# Side-chain changes in a nanobody designed against RimM

The target is the 16S rRNA processing protein RimM from a Bacillota bacterium: MEKITISRPVVWKAVVTDRLREELRQELKLAINRLEMEIQQLEFQSKRVLPELERQNLKRAVEMRQQIEEEKHKRRQALERLTQQMQDVDRLETGEEIARGTLDSWIEVSVGDDFSAKLYAEIVTKDDKVIELREGRPEA

The starting binder is a 116-residue nanobody: EVQLVESGGGLVQAGGSLGLSCSASGLLFSIYAMGWYRQAPGKQREFVARIRSGGRTDYADTVKGRFTISRDNAKNTVYLQMNSLKPEDTAVYYCSSEVGGRVVYWGQGTLVTVSS

Modelled complex:
Amino acid sequence: MEKITISRPVVWKAVVTDRLREELRQELKLAINRLEMEIQQLEFQSKRVLPELERQNLKRAVEMRQQIEEEKHKRRQALERLTQQMQDVDRLETGEEIARGTLDSWIEVSVGDDFSAKLYAEIVTKDDKVIELREGRPEA
Amino acid sequence: EVQLVESGGGLVQAGGSLGLSCSASGLLFSIYAMGWYRQAPGKQREFVARIRSGGRTDYADTVKGRFTISRDNAKNTVYLQMNSLKPEDTAVYYCSSEVGGRVVYWGQGTLVTVSS
Repeated sequence: MEKITISRPVVWKAVVTDRLREELRQELKLAINRLEMEIQQLEFQSKRVLPELERQNLKRAVEMRQQIEEEKHKRRQALERLTQQMQDVDRLETGEEIARGTLDSWIEVSVGDDFSAKLYAEIVTKDDKVIELREGRPEA
Repeated sequence: EVQLVESGGGLVQAGGSLGLSCSASGLLFSIYAMGWYRQAPGKQREFVARIRSGGRTDYADTVKGRFTISRDNAKNTVYLQMNSLKPEDTAVYYCSSEVGGRVVYWGQGTLVTVSS
């Protein structure tokens, strides 16, 4: 056997453009919207359940209110973080490369190959077009 | 809240090695450049190393060839491997996250002491 096919990861990098910043903002907006909906659901749960529970068992009502407020607080903190990161996306410098993820690829390995150089690759995109393919680990 | 937490600091003898790590939470790690700065007693905080999201690295001249910065985006962690340590490397080491040429978040720091 002179050749074998193996899998290796490929790092996907994207060049920062106005379009990429807008895409990242939309991803953050979706996460923000989900948290806002969860806070709204916790508020509806409180309004629906706590008045009746207060009449039946004040101690349990106090405990439930505390639990609901803790869950709302966690989500408000997450909203603050995502809102700040929306601003950080605006500060990304056009032309910089950012990592977007890792893909799988398959390569042939032959006797005599530089094995370590074959184990690393990158795909660079700009506005969804592949503009560069790189092999081998970059120098540190 | 964004948190950068350093670990790995300690006492090491000159010529030795030490690995620092910085765990990040509460941020979209992959869009930030990550870095290390250090501050010796009575001195200003100085740049040590930076690794950009795309993997490009920068080093201060005083550490080039001895220190290696790396990052693991899956673990939201940045590392600083410090080799051939000198007493002059004694400092509190701070993790940073950067965007647009500015540090936007700082860690609390971890002390590295290099004894002769």

The target site combines a helical surface, including Leu24, Leu28, Arg81, Gln85, Asp88 and Arg91, with strands carrying Lys13 and Glu97 through Arg100. The binder's CDR1 and CDR3 loops face mainly the helices, while CDR2 meets the strands. Numbering is sequential along each chain and follows no antibody scheme.

All structures and effects described here are computed rather than measured. Each step changes the best design so far, called the parent.

## 1. Gly54→Arg

Gly54→Arg is predicted to be very harmful. In the parent, this CDR2 glycine uses its backbone to hydrogen-bond with target Lys13 and the backbone of Glu97. The variant cannot be placed reliably, perhaps because such a close approach leaves no room for a long side chain.

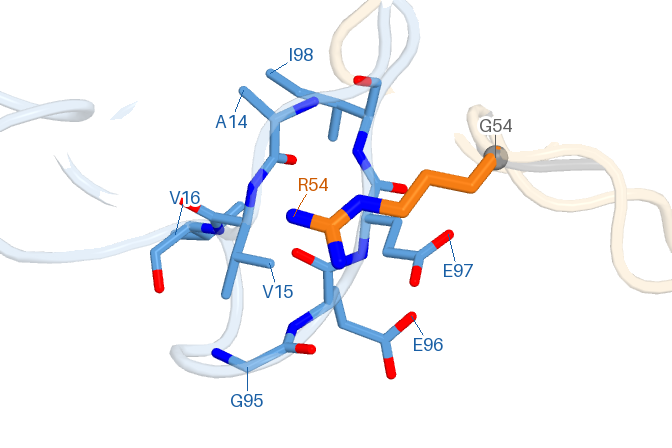
Gly54→Arg overlaid on the parent's pose near target Glu96, Glu97 and Ile98, with old residues in gray, new in orange and the target's in blue. These views use one predicted model apiece and draw its polar contacts as dashes; some don't hold up in repeat predictions, and the text doesn't count them.

## 2. Val99→Leu + Arg102→Lys

Val99→Leu + Arg102→Lys is predicted to bind much worse. In the parent's CDR3, Val99 rests against target Asp88, Arg91 and Leu92, and Arg102 lies near the like-charged target Arg91. Leucine alters the packing shape, while lysine keeps the charge. No dependable arrangement emerges, and the two effects cannot be separated.

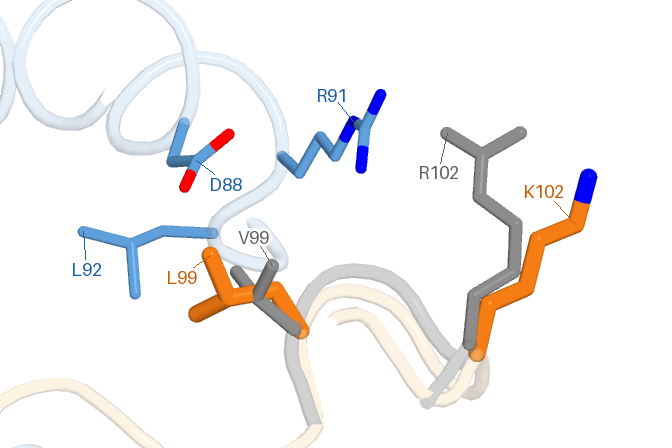
Val99→Leu + Arg102→Lys beside target Asp88, Arg91 and Leu92.

## 3. Val99→Ile

For Val99→Ile, the predicted effect is negative. Isoleucine keeps valine's branching and adds just one carbon, yet the binder's position becomes uncertain. The space beside target Asp88, Arg91 and Leu92 may already be filled by valine.

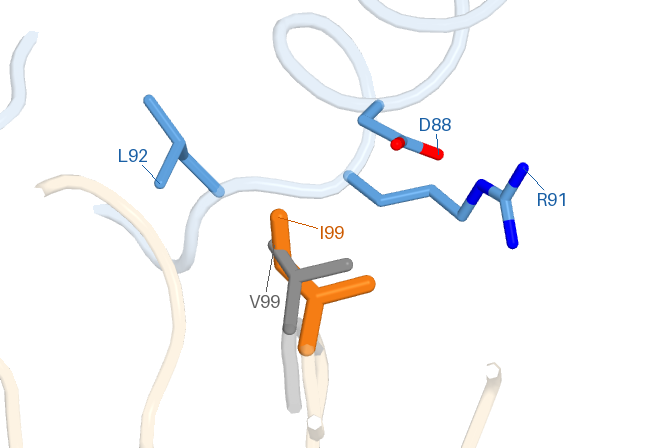
Val99→Ile with target Asp88, Arg91 and Leu92.

## 4. Ser30→Met

Ser30→Met is predicted to boost binding. The CDR1 serine only grazes target Ile98 and Ala99, whereas methionine lies against target Arg100. Its longer, flexible side chain plausibly covers the hydrocarbon portion of that arginine. Met30 is carried forward.

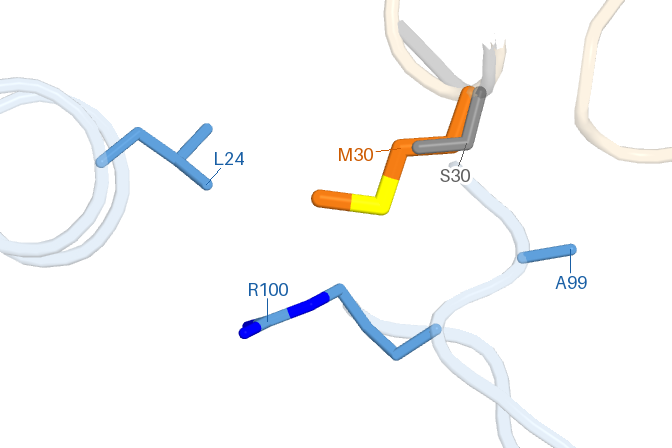
Ser30→Met near target Leu24, Ala99 and Arg100.

## 5. Gly26→Asp

Gly26→Asp is computed to be favorable. At this CDR1 position, a backbone hydrogen bond to target Gln85 gives way to packing against the same residue. Elsewhere, binder Leu28 gains contact with target Leu24 and Leu28, binder Tyr105 hydrogen-bonds to target Asp88, and binder Arg52 loses its salt bridge to target Glu96.

The benefit may come from a better seating on the helices, and a negative charge should also suit nearby target Arg81. Asp26 joins Met30 in the parent.

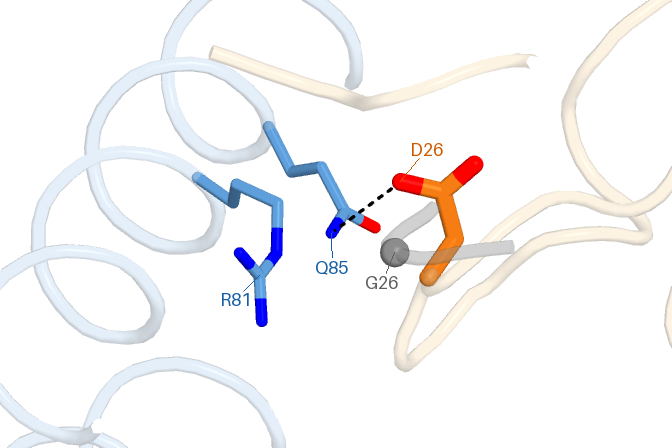
Gly26→Asp beside target Arg81 and Gln85.

## 6. Arg56→Tyr

Arg56→Tyr is predicted to be harmless but brings no gain. The CDR2 arginine leans on Ala140 at the target's C-terminus, while tyrosine only brushes target Arg134. Neither peripheral contact appears to matter much, and the parent keeps Arg56.

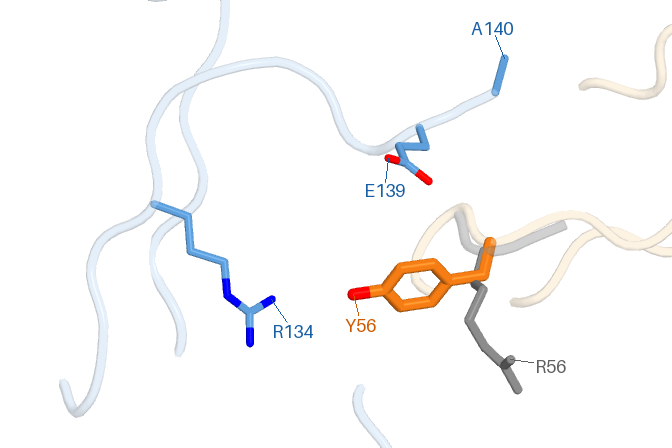
Arg56→Tyr near target Arg134, Glu139 and Ala140.

## 7. Ile31→Val

Ile31→Val is predicted to diminish binding. The CDR1 isoleucine spans target Asp88, Val89 and Leu92, but valine, one carbon smaller, reaches only Leu92. The shorter side chain probably leaves this largely nonpolar patch underfilled.

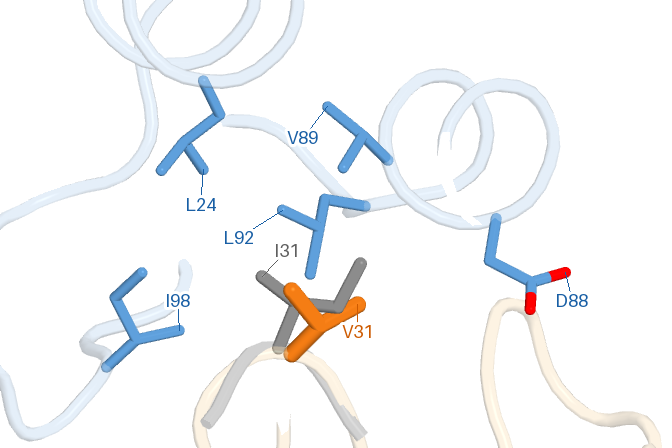
Ile31→Val among target Asp88, Val89, Leu92 and Ile98.

## 8. Val99→Trp

The predicted effect of Val99→Trp is strongly negative. A large double ring replaces the compact group that sits against target Asp88, Arg91 and Leu92, and the model finds no convincing placement. As with isoleucine, crowding is a likely cause.

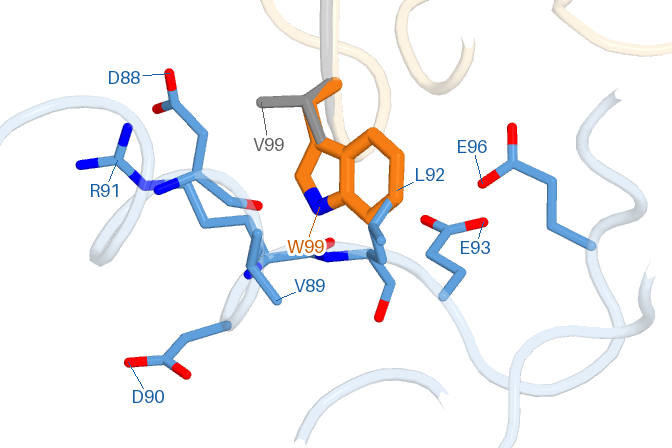
Val99→Trp overlaid on the parent's pose near target Asp88, Arg91 and Leu92.

## 9. Tyr32→Leu + Ser53→Gln

Tyr32→Leu + Ser53→Gln is computed to be highly unfavorable. In the parent, Tyr32 of CDR1 both packs against and hydrogen-bonds to target Asp88. Ser53 of CDR2 touches target Ile98 and bonds to the backbone of Ala99.

Leucine lacks tyrosine's hydroxyl, and glutamine may be too long to stand in for serine. Either could account for the loss of a well-defined complex.

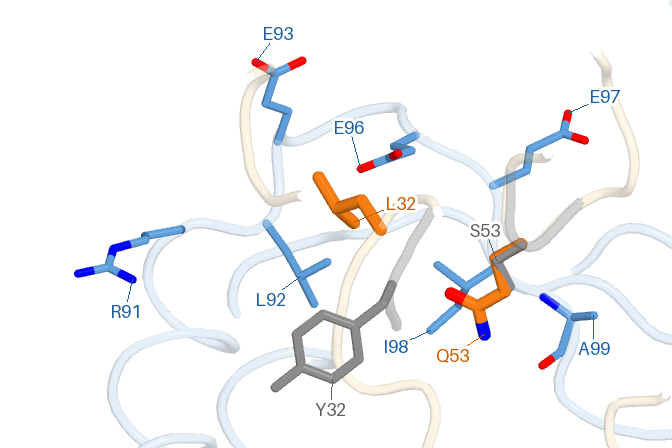
Tyr32→Leu + Ser53→Gln overlaid on the parent's pose, with target Leu92, Glu97, Ile98 and Ala99.

## 10. Leu28→Met

Leu28→Met leaves predicted binding about the same. Methionine reproduces this CDR1 residue's packing on target Leu24 and Leu28 and its backbone hydrogen bond to target Gln85. Binder Asp26 also comes to touch target Arg81. A flexible nonpolar side chain of similar size seems to serve equally well, and the parent retains leucine.

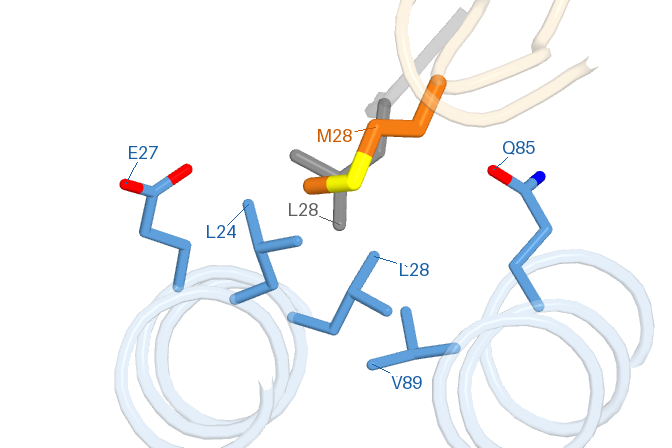
Leu28→Met in the binder, facing target Leu24, Leu28 and Gln85.

## 11. Thr57→Val

Thr57→Val is computed to be neutral. The CDR2 threonine scarcely reaches target Ala140, and valine makes no lasting contact, so the hydroxyl appears dispensable. Binder Val2 picks up a contact with target Arg81 without evident benefit. The change is not kept.

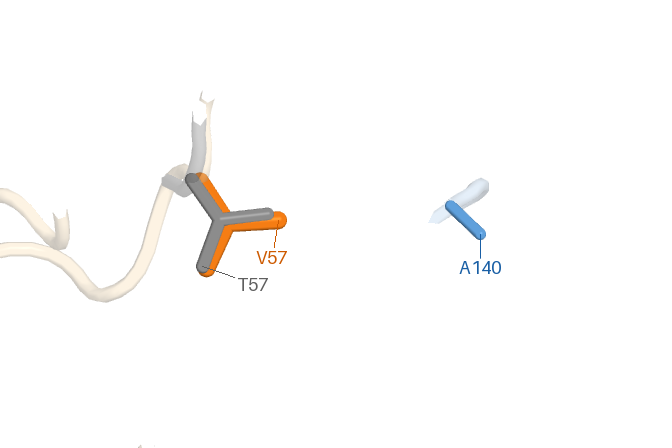
Thr57→Val near target Ala140.

## 12. Leu28→Pro

With Leu28→Pro, the design is predicted to bind far worse, and its placement is unresolved. Proline has less reach toward target Leu24 and Leu28, constrains the loop and lacks a backbone NH. It could therefore disrupt both the parent's packing and its backbone bond to target Gln85.

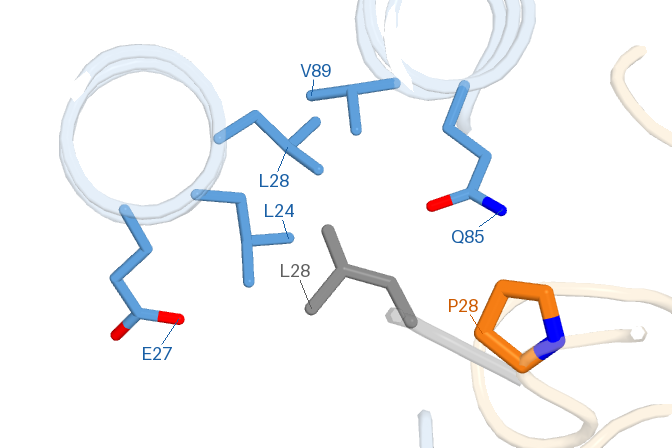
Leu28→Pro in the binder, with target Leu24, Leu28 and Gln85.

## 13. Val99→His

Val99→His is predicted to diminish binding sharply. A polar ring replaces the small nonpolar group beside target Asp88, Arg91 and Leu92, and no reliable complex results. Every replacement tried here is larger than valine and fares worse, which suggests a tight limit on size, although leucine appears only in a pair.

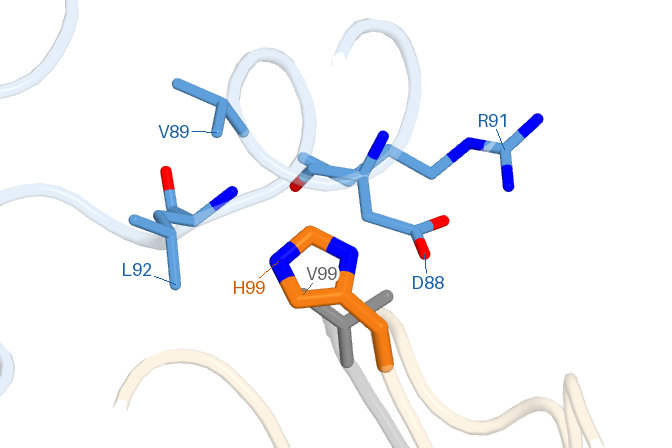
Val99→His beside target Asp88, Val89, Arg91 and Leu92.

## 14. Leu27→His

The predicted effect of Leu27→His is negligible. Histidine keeps this CDR1 position's contacts with target Leu28 and Leu82, adds target Ala31 and makes a backbone hydrogen bond to target Gln85. Binder Ser25 and Tyr32 gain hydrogen bonds to target Arg81 and Gln85, respectively. The cost of placing a polar ring among nonpolar residues may offset these additions. Leu27 stays.

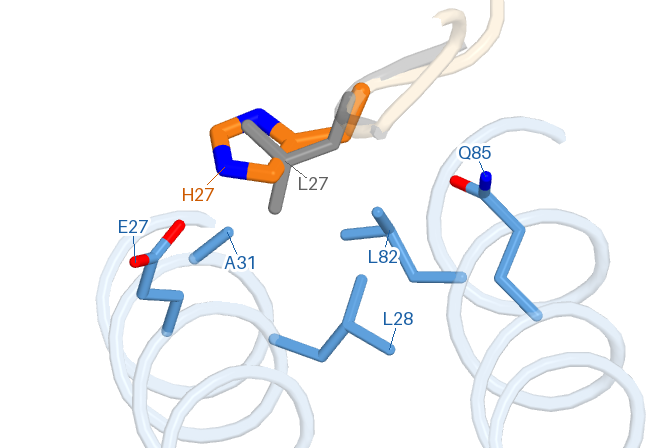
Leu27→His among target Leu28, Ala31, Leu82 and Gln85.

## 15. Leu28→Trp + Tyr32→Glu

Leu28→Trp + Tyr32→Glu is predicted to be severely harmful, and the binder has no clear resting place. Tryptophan may be too bulky where leucine meets target Leu24 and Leu28. Glutamate replaces a hydrogen-bond donor to target Asp88 with a charge that would repel it. Neither change is tested alone, so their shares are unknown.

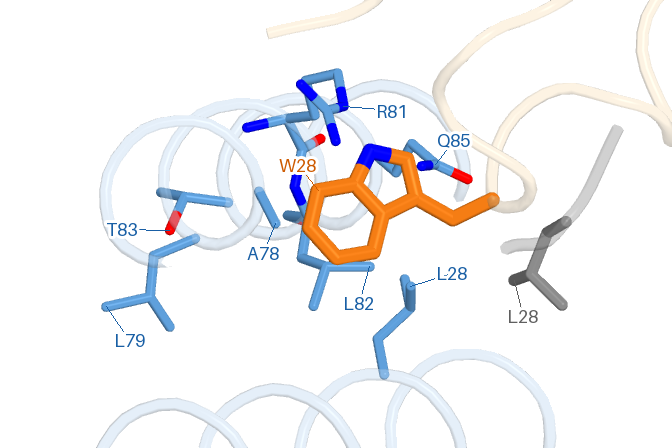
The binder's Leu28→Trp change overlaid on the parent's pose, near target Leu28, Arg81, Leu82 and Gln85.

## 16. Ser53→Tyr

Ser53→Tyr is computed to be strongly unfavorable. Tyrosine keeps the contact with target Ile98, adds Leu92 and Glu96, and replaces serine's side-chain bond to the target Ala99 backbone with one between backbones. Binder Leu27 and Tyr32 gain hydrogen bonds to target Gln85, while binder Tyr105 stops packing on target Asp88.

These contacts do not explain so large a decline. One possibility is that the ring strains CDR2's close fit to the strand.

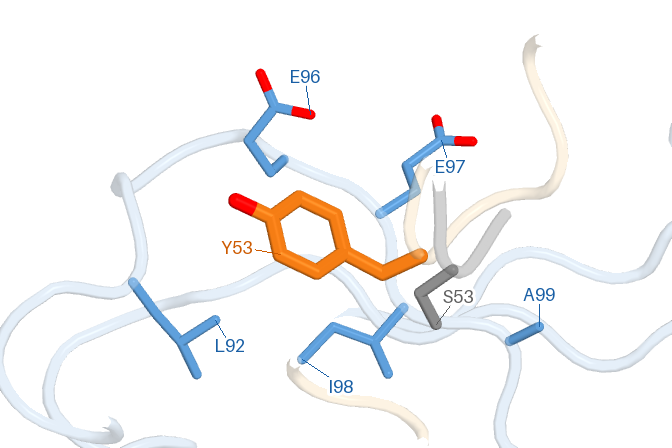
Ser53→Tyr with target Leu92, Glu96, Ile98 and Ala99.

## 17. Arg56→Val

Arg56→Val makes little difference to predicted binding. The contact with target Ala140 disappears and nothing replaces it. Together with the tyrosine variant, this suggests that the position contributes little. The parent is unchanged.

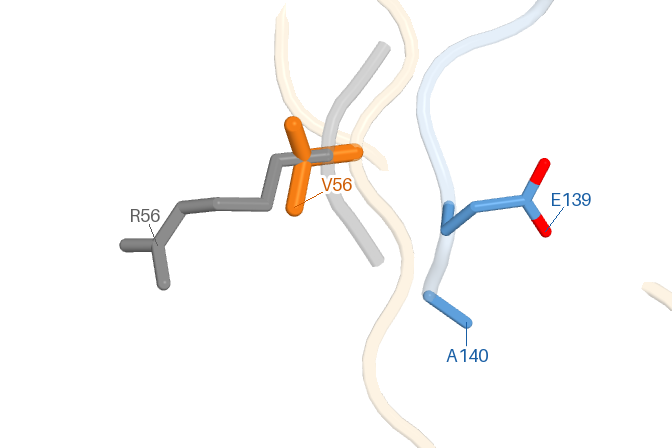
Arg56→Val near target Glu139 and Ala140.

## 18. Val104→Pro + Tyr105→Asp

Val104→Pro + Tyr105→Asp is predicted to be helpful. In CDR3, Val104 only skims target Asp88 and Arg91, and proline makes no persistent contact. Tyr105 packs against and hydrogen-bonds to target Asp88, whereas Asp105 forms a salt bridge with target Arg81.

Binder Tyr32 gains hydrogen bonds to target Arg81 and Gln85, and the backbone of binder Leu27 also bonds to Gln85. Binder Ser53 loses its side-chain bond to target Ala99, and binder Val99 loses contact with target Leu92. The new charge pair and a stiffer loop are both plausible contributors, but neither is isolated. Both changes are kept.

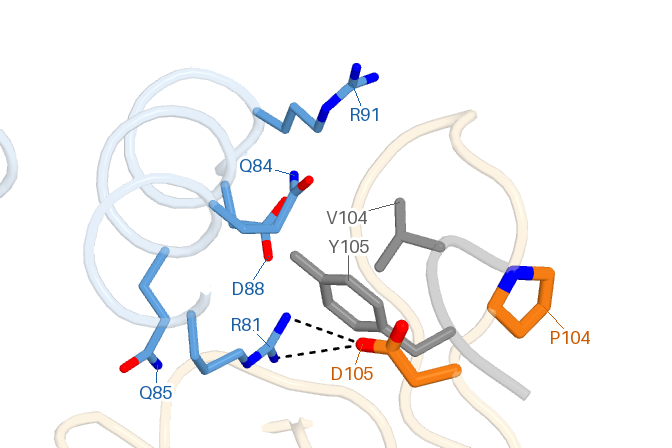
Val104→Pro + Tyr105→Asp near target Arg81, Gln85, Asp88 and Arg91.

## The final design and what the target favors

The best design overall carries Gly26→Asp + Ser30→Met + Val104→Pro + Tyr105→Asp: EVQLVESGGGLVQAGGSLGLSCSASDLLFMIYAMGWYRQAPGKQREFVARIRSGGRTDYADTVKGRFTISRDNAKNTVYLQMNSLKPEDTAVYYCSSEVGGRVPDWGQGTLVTVSS

It is predicted to bind far better than the starting nanobody, with moderate confidence in the modelled interface.

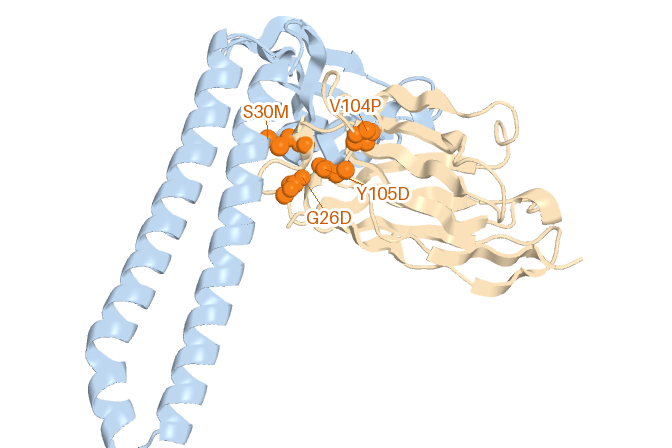
The final complex, with the target in pale blue, the binder in pale orange and side chains that differ from the start as orange spheres.

The predictions favor acidic side chains around target Arg81, which forms salt bridges with binder Asp26 and Asp105 in the final model. Binder Tyr32 links target Arg81, Gln85 and Asp88 through hydrogen bonds, and both variants that replace it fare much worse, though each carries another change. Binder Arg102 pairs with target Asp88 despite lying near two target arginines.

The nonpolar contacts appear to need matched sizes: leucine or methionine at binder position 28 for target Leu24 and Leu28, isoleucine at 31 for target Val89 and Leu92, and valine at 99 beside target Asp88 and Arg91. Methionine is preferred to serine at binder position 30, although its contact with target Arg100 is not prominent in the final model. Along the target's strands, the predictions favor small residues, binder Ser53 and Gly54, whose backbones bond to target Ala99, Glu97 and Lys13.

Binder positions 27, 56 and 57 tolerate the replacements tried without gaining from them. The predictions argue against added bulk at 53, 54 and 99, a shorter side chain at 31 and proline at 28, and they show that more contacts alone need not make a better design.